# Antibody Fv design against Moraxella single-stranded DNA-binding protein

The binder covers a surface made mostly of β-strands, with some adjoining loop, on single-stranded DNA-binding protein from Moraxella. Hydrophobic side chains lie there among acidic and basic ones. All structures and outcomes here are model predictions, and none comes from an experiment.

Target sequence, possibly a single domain: MKMLVESINRVKRSGKSKNGNDYTIDVTEVVVKVPYDNADGFGSKFITYPYGKSDNFEKLQTLRGKLPIELDIELGSELNQYSQPVTVVNDIKLPTVKTA

Starting Fv: VH: EVQLQESGPSLVKPSQTLSLTCSVTGDSVTDYSWSWIRKFPGNKLEYMGYIFFSGSTNYHPSLKSRISITRDTSKNQHYLQLSSVTTEDTATYYCANTNRGYWGEGTLVTVSA VL: DIVLTQSPATLSVTPGDSVSLSCRASQSVIILVHWYQQKSHESPRLLIKYASTLHSGIPSRFSGSGSGTDFTLSINSVETEDFGMYFCQQFSLLPPTFGGGTKLEIK

Modelled complex:
Amino acid sequence: MKMLVESINRVKRSGKSKNGNDYTIDVTEVVVKVPYDNADGFGSKFITYPYGKSDNFEKLQTLRGKLPIELDIELGSELNQYSQPVTVVNDIKLPTVKTA
Amino acid sequence: EVQLQESGPSLVKPSQTLSLTCSVTGDSVTDYSWSWIRKFPGNKLEYMGYIFFSGSTNYHPSLKSRISITRDTSKNQHYLQLSSVTTEDTATYYCANTNRGYWGEGTLVTVSA
Amino acid sequence: DIVLTQSPATLSVTPGDSVSLSCRASQSVIILVHWYQQKSHESPRLLIKYASTLHSGIPSRFSGSGSGTDFTLSINSVETEDFGMYFCQQFSLLPPTFGGGTKLEIK
Repeated sequence: MKMLVESINRVKRSGKSKNGNDYTIDVTEVVVKVPYDNADGFGSKFITYPYGKSDNFEKLQTLRGKLPIELDIELGSELNQYSQPVTVVNDIKLPTVKTA
Repeated sequence: EVQLQESGPSLVKPSQTLSLTCSVTGDSVTDYSWSWIRKFPGNKLEYMGYIFFSGSTNYHPSLKSRISITRDTSKNQHYLQLSSVTTEDTATYYCANTNRGYWGEGTLVTVSA
Repeated sequence: DIVLTQSPATLSVTPGDSVSLSCRASQSVIILVHWYQQKSHESPRLLIKYASTLHSGIPSRFSGSGSGTDFTLSINSVETEDFGMYFCQQFSLLPPTFGGGTKLEIK
């Protein structure tokens, strides 16, 4: 699926919830921009998709300085911490890198 | 211009495997996602699944045990196989790239004894 | 699965009328909705992407609106070639699903 990627974020942190449970957030976020123009609003919507663990951020470093850019994205489905399905990124087709 | 064309048998017996080919021109099957959709009698559409540029597939959960989508990059084709068919699999089958608006002409497949 | 409910099931109009077709999702799909037209014995034709973006080559009398769960396809001044079936499709959650369709027919 071809989508306009606006930003890539790395999030890695851990701690305790207010209930005292340990938690870890370890994710790469792919933020896409979708145009939105109708009677109730206009501009863009931004959709944040998880893309695996924070290690995936390194795979996307070649995009630095090139965003926003349209990329082919494979969407998938995972369960969140509440056992609800959420949409994730399974894979991204990166632009071909030319070597001089 | 991108063009898609389905081919395969129009009549399949119950319990057999339905096999269809989508021939793609104007794009490579290793670019984008390529989908199979079917339209039942009564105008109900079902998104069956797709194959991604990497070769990864995603299938409708109700079909997961019976469906296979594959490709041959040298022939620029992708394929649908649906095993153990019943009369309920009678439909017009389309190959498509839905987000780009490219659809094949569709092929009617009837499952009957 | 996300259920898309289209209404009305059938809409009878005279050429020149303006119409609105409804698609309601069982849960939010944000704006990840496409609209298709399908005439008898033809393939689906993509009209609107992402709820409101007109697809290349589609006449400007077609427009889309909505977000969340409620979506509308509008046709300003229906032409004779516009009669046929109209479907909405979501891809916010897998599997992608289609609505049951609205038949636009001549009065």

Numbering is sequential along each chain. Binder residues are marked VH or VL. Each variant is built on and compared with the reference, the best design up to that point.

Initially, VH Y32 and N99 rest on target K2 and M1, while VH D31 forms a salt bridge with target K93. CDR-H2 covers target E74, L75 and I92. VL lies over target V34, I47 and V86.

1. With VH S33I in CDR-H1, predicted affinity falls. The serine only grazes target M1, and the isoleucine variant cannot be placed reliably. A branched hydrophobic side chain might seem to suit a neighbouring methionine, but there may be too little room.

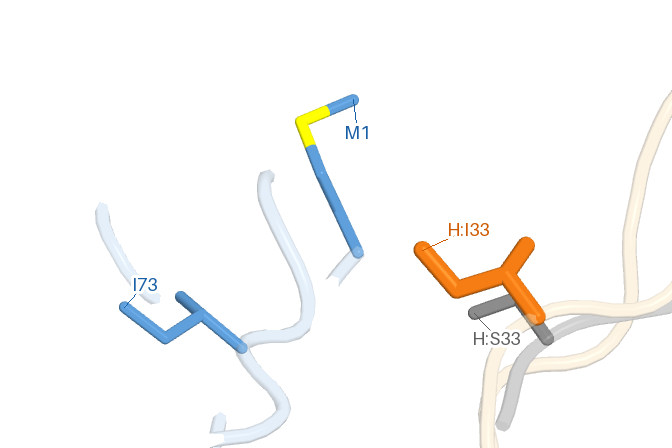
VH S33I laid onto the earlier pose near target M1 and I73, with the old side chain gray, the new one orange and target residues blue. Each close-up shows one of several predicted models, with close polar atoms joined by dashes; the text counts only contacts that most of the models share.

2. VH F53Q in CDR-H2 comes out behind in the prediction. The phenylalanine lies against target I92 and K93, whereas glutamine leaves the binding mode uncertain. A polar amide is probably a poor substitute for a ring against isoleucine and the hydrocarbon stem of lysine.

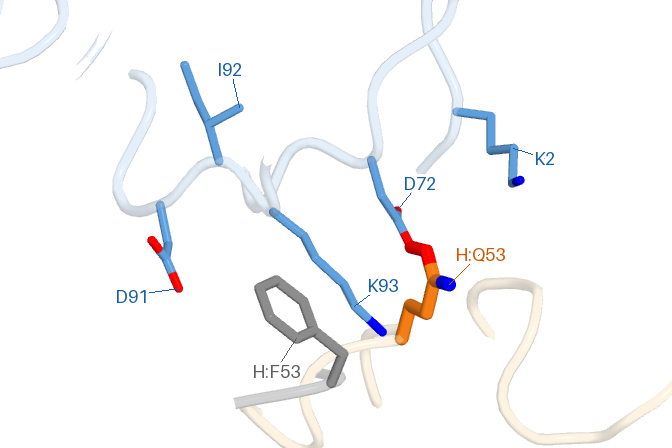
VH F53Q with target K2, D72, D91, I92 and K93.

3. The CDR-L3 swap VL L94S is expected to hurt. Leucine covers target G76, and with serine no dependable complex emerges. Glycine leaves the strand's backbone exposed, and serine is likely too short to cover it.

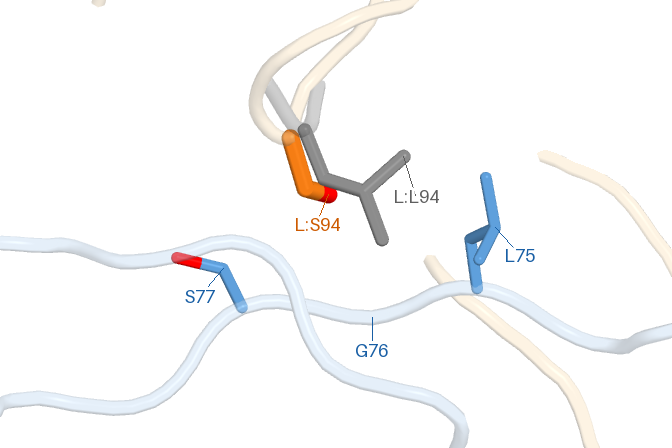
VL L94S beside target L75, G76 and S77.

4. Combining VH Y32G in CDR-H1 with VL I30A in CDR-L1 puts the variant far ahead in the prediction. The tyrosine's contact with target K2 gives way to a hydrogen bond from the glycine backbone to target D72. VL A30 retains little of the isoleucine's contact with target I47. VH R100 gains a salt bridge to target E70 and also presses against the like-charged target K2. Removing the ring may let CDR-H1 settle closer, though neither swap is tested alone. Both carry forward into the new reference.

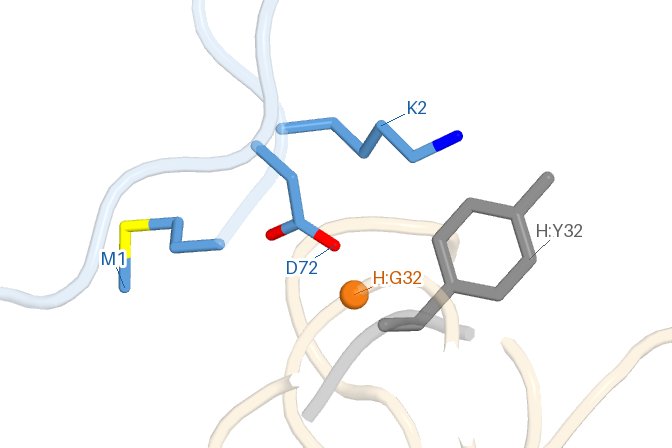
VH Y32G with target M1, K2 and D72.

5. Predicted affinity falls sharply with VH G32H plus VL I31F. In the reference, the glycine backbone bonds to target D72 and the CDR-L1 isoleucine sits against target V34 and K45. The variant has no trustworthy placement. Either new ring could crowd its site.

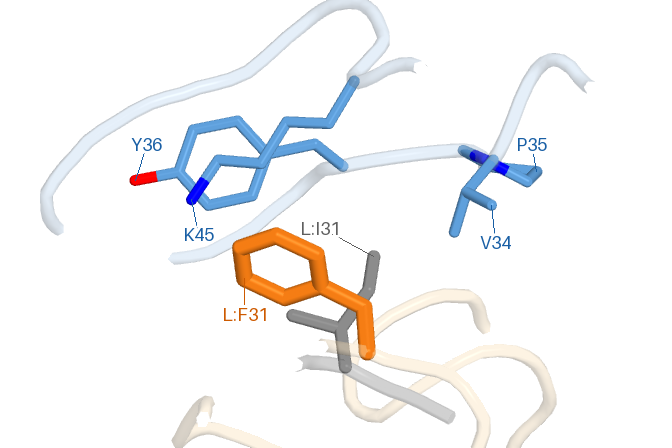
VL I31F near target V34, P35, Y36 and K45.

6. VH S33I, now on the updated reference, is expected to hurt badly. Here the serine rests on target M1 and hydrogen-bonds to its backbone, while the isoleucine variant yields no convincing complex. The swap removes a hydroxyl and adds bulk in what appears to be a tight spot.

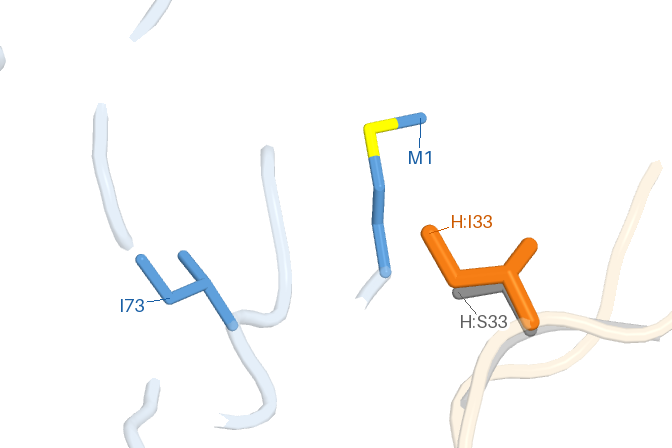
VH S33I laid onto the earlier pose, with target M1 and I73.

7. VH G32T together with VL S52F comes out far behind in the prediction. The replaced residues bond to target D72 and to the backbone of target D37, respectively, and the variant's position is unresolved. Branched threonine could strain CDR-H1, or phenylalanine in CDR-L2 could crowd the target loop. The two effects cannot be separated.

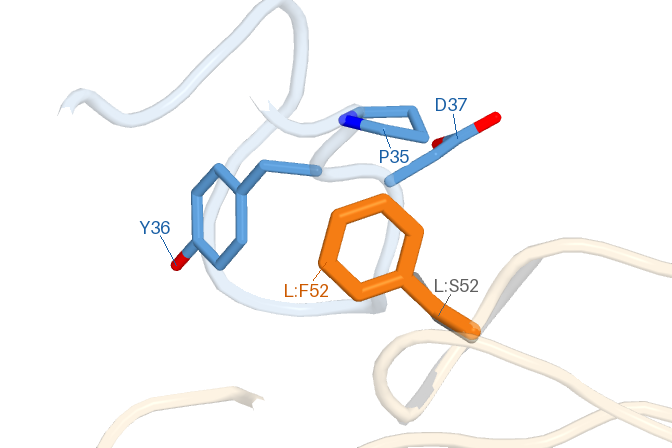
VL S52F laid onto the earlier pose beside target P35, Y36 and D37.

8. VH S54N in CDR-H2 brings a large fall in predicted affinity. The serine hydrogen-bonds to target E74, and with asparagine the complex is no longer modelled reliably. An amide can also donate to a carboxylate, so the difficulty is probably its greater length or different geometry.

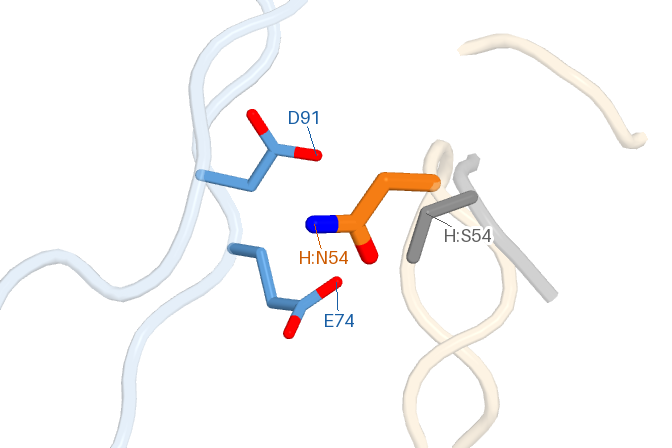
VH S54N laid onto the earlier pose near target E74 and D91.

9. The pair VH G32N and VH N99I is expected to help. VH N32 keeps the backbone bond to target D72, rests against target K2 and hydrogen-bonds to that lysine's backbone. In CDR-H3, VH I99 makes less contact with target M1 than the asparagine did.

Elsewhere, VH R100 leaves target K2, which may ease repulsion. VL S52 gains a hydrogen bond to target N38 and VL T53 one to the backbone of target D37, while VL I31 loses target V34. The new contacts of VH N32 are a plausible contribution, but no variant isolates them. Both swaps join the reference.

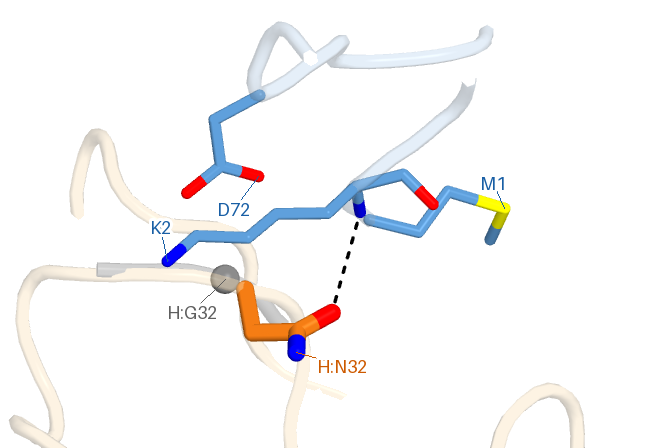
VH G32N with target M1, K2 and D72.

10. On this reference, VH S33I lands far behind in the prediction. The serine lies against target M1, and isoleucine again leaves the binding mode undefined. Because the swap loses whether or not the serine starts with a hydrogen bond, crowding is the more consistent explanation.

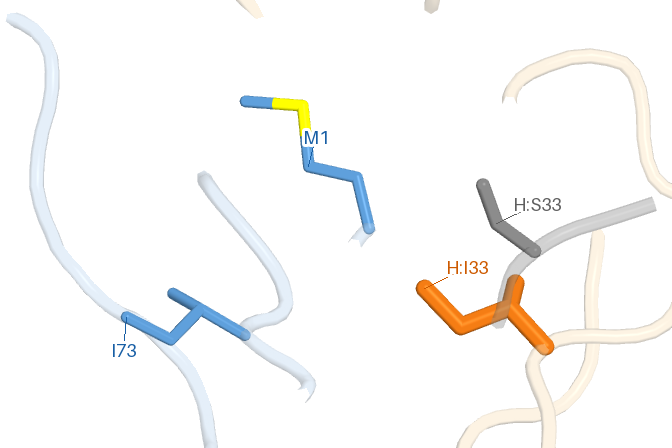
VH S33I next to target M1 and I73.

11. Predicted affinity falls steeply with VL L93I in CDR-L3. Leucine sits on target V86, whereas isoleucine only brushes target T87. In the other chain, VH D31 loses contact with target K2 and VH S33 with target M1. The isomers are similarly hydrophobic, so shape probably matters: branching nearer the backbone may spoil the fit and shift the Fv.

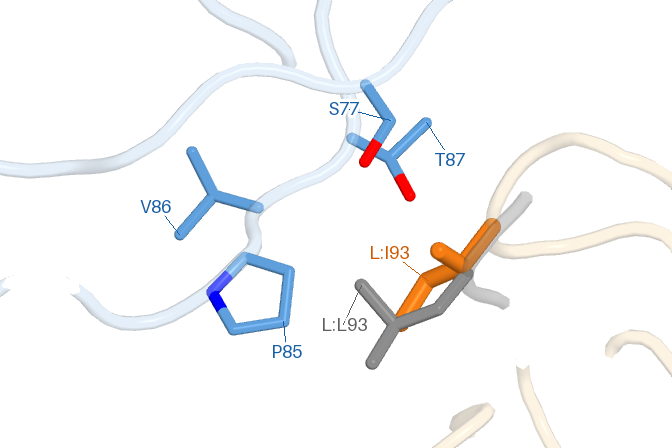
VL L93I with target S77, P85, V86 and T87.

12. VH F53L with VH S56G is expected to hurt considerably. The phenylalanine now spans target D72 to E74 and D91 to K93, while the serine only just reaches target E74. The variant cannot be positioned with confidence. Leucine may cover too little of this broad patch, though glycine could also loosen CDR-H2.

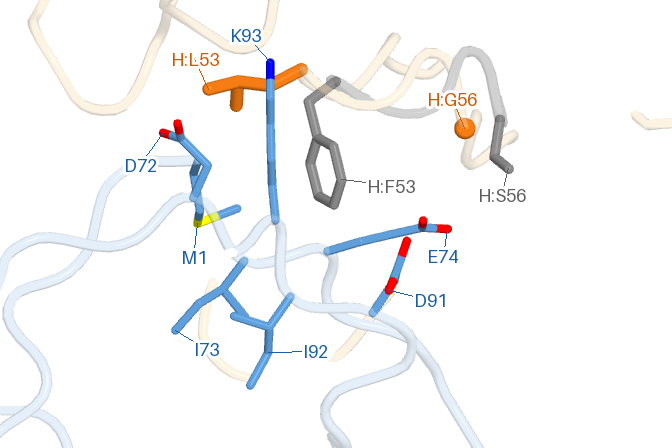
VH F53L and S56G with target M1, D72, I73, E74, D91, I92 and K93.

13. The CDR-H1 swaps VH T30R and VH N32R come out far behind in the prediction. The backbone bond from VH T30 to target K93 disappears, and its replacement finds no lasting partner. VH R32 gives up the bonds to target K2 and D72 and merely skims target D91, with the Fv in a different pose. Long, positive side chains may fit poorly near the target's lysines, despite the neighbouring acids.

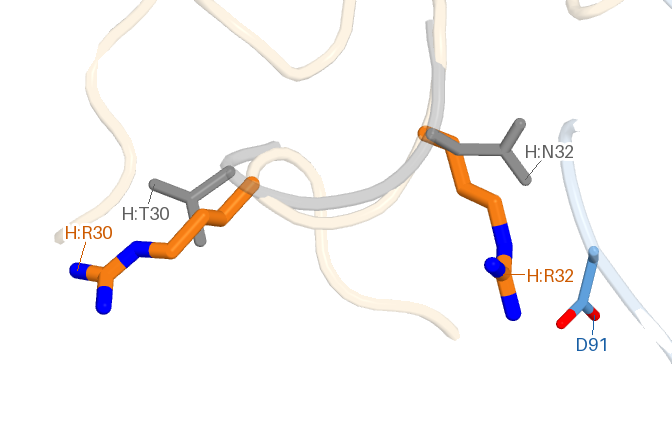
VH N32R and T30R near target D91, with the old binder laid onto the new pose.

14. VH F52L plus VL I31V lowers predicted affinity substantially. The CDR-H2 phenylalanine rests on target E74 and L75, and the isoleucine on target K45. With both made smaller, no reliable complex is modelled. Lost packing at either site could be responsible.

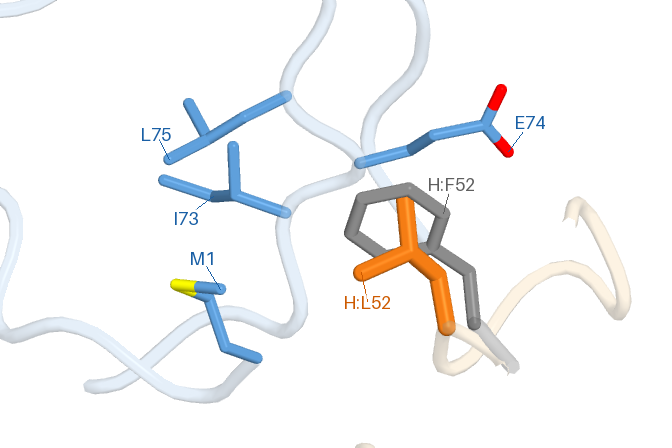
VH F52L laid onto the earlier pose, with target M1, I73, E74 and L75.

15. With VL S52G in CDR-L2, predicted affinity rises. The serine touches and hydrogen-bonds to target N38, whereas glycine makes only faint contact with target D37 and N38. VL T53 also loses its bonds to the backbone of target P35 and D37, but VL I31 regains target V34. The lost bonds leave the gain only partly explained; glycine may let the neighbouring hydrophobic groups settle better. The swap is kept.

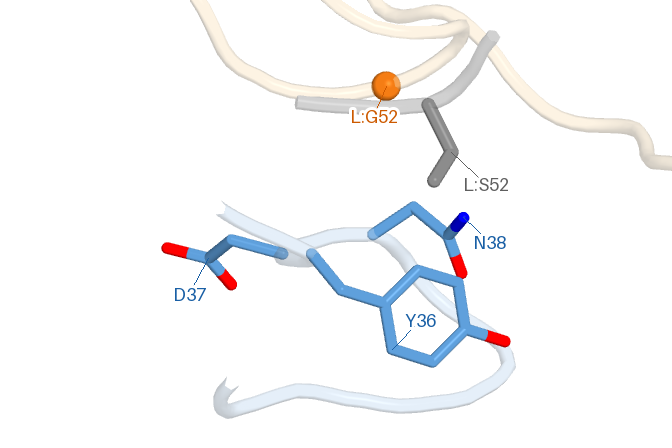
VL S52G beside target Y36, D37 and N38.

Variant 15 is the best design overall. It carries VH Y32N, VH N99I, VL I30A and VL S52G, and comes out far ahead of the start in the prediction, with a confidently modelled interface.

Final Fv: VH: EVQLQESGPSLVKPSQTLSLTCSVTGDSVTDNSWSWIRKFPGNKLEYMGYIFFSGSTNYHPSLKSRISITRDTSKNQHYLQLSSVTTEDTATYYCANTIRGYWGEGTLVTVSA VL: DIVLTQSPATLSVTPGDSVSLSCRASQSVAILVHWYQQKSHESPRLLIKYAGTLHSGIPSRFSGSGSGTDFTLSINSVETEDFGMYFCQQFSLLPPTFGGGTKLEIK

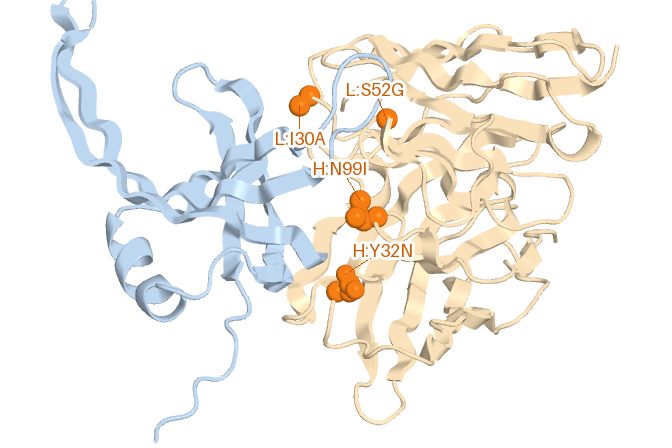
The final complex, with the target pale blue, the binder pale orange and side chains that differ from the start as orange spheres.

## What the target wants

Around target M1, K2 and D72, the predictions favor a compact CDR-H1 that makes backbone hydrogen bonds. Asparagine or glycine at VH 32 features in the improved designs, while histidine, threonine and arginine appear in losing ones, always alongside another swap. VH 33 is better as serine than as isoleucine in every setting tried.

Around target E74, L75 and I92, the predictions favor an aromatic ring at VH 53 and a short hydroxyl at VH 54. Phenylalanine at VH 52 also looks worth keeping, on less direct evidence. The final model has salt bridges from VH D31 to target K93 and from VH R100 to target E70, though neither residue is swapped.

On the VL side, the predictions favor leucine at VL 93 and 94, over target V86 and G76, and glycine at VL 52, beside the target's D37–N38 loop. VL I31 covers target V34 and K45, and neither paired variant that replaces it comes out ahead. The predictions argue against adding bulk next to target M1, shrinking the main hydrophobic contacts of CDR-H2 and CDR-L3, or assuming that a chemically similar side chain will fit.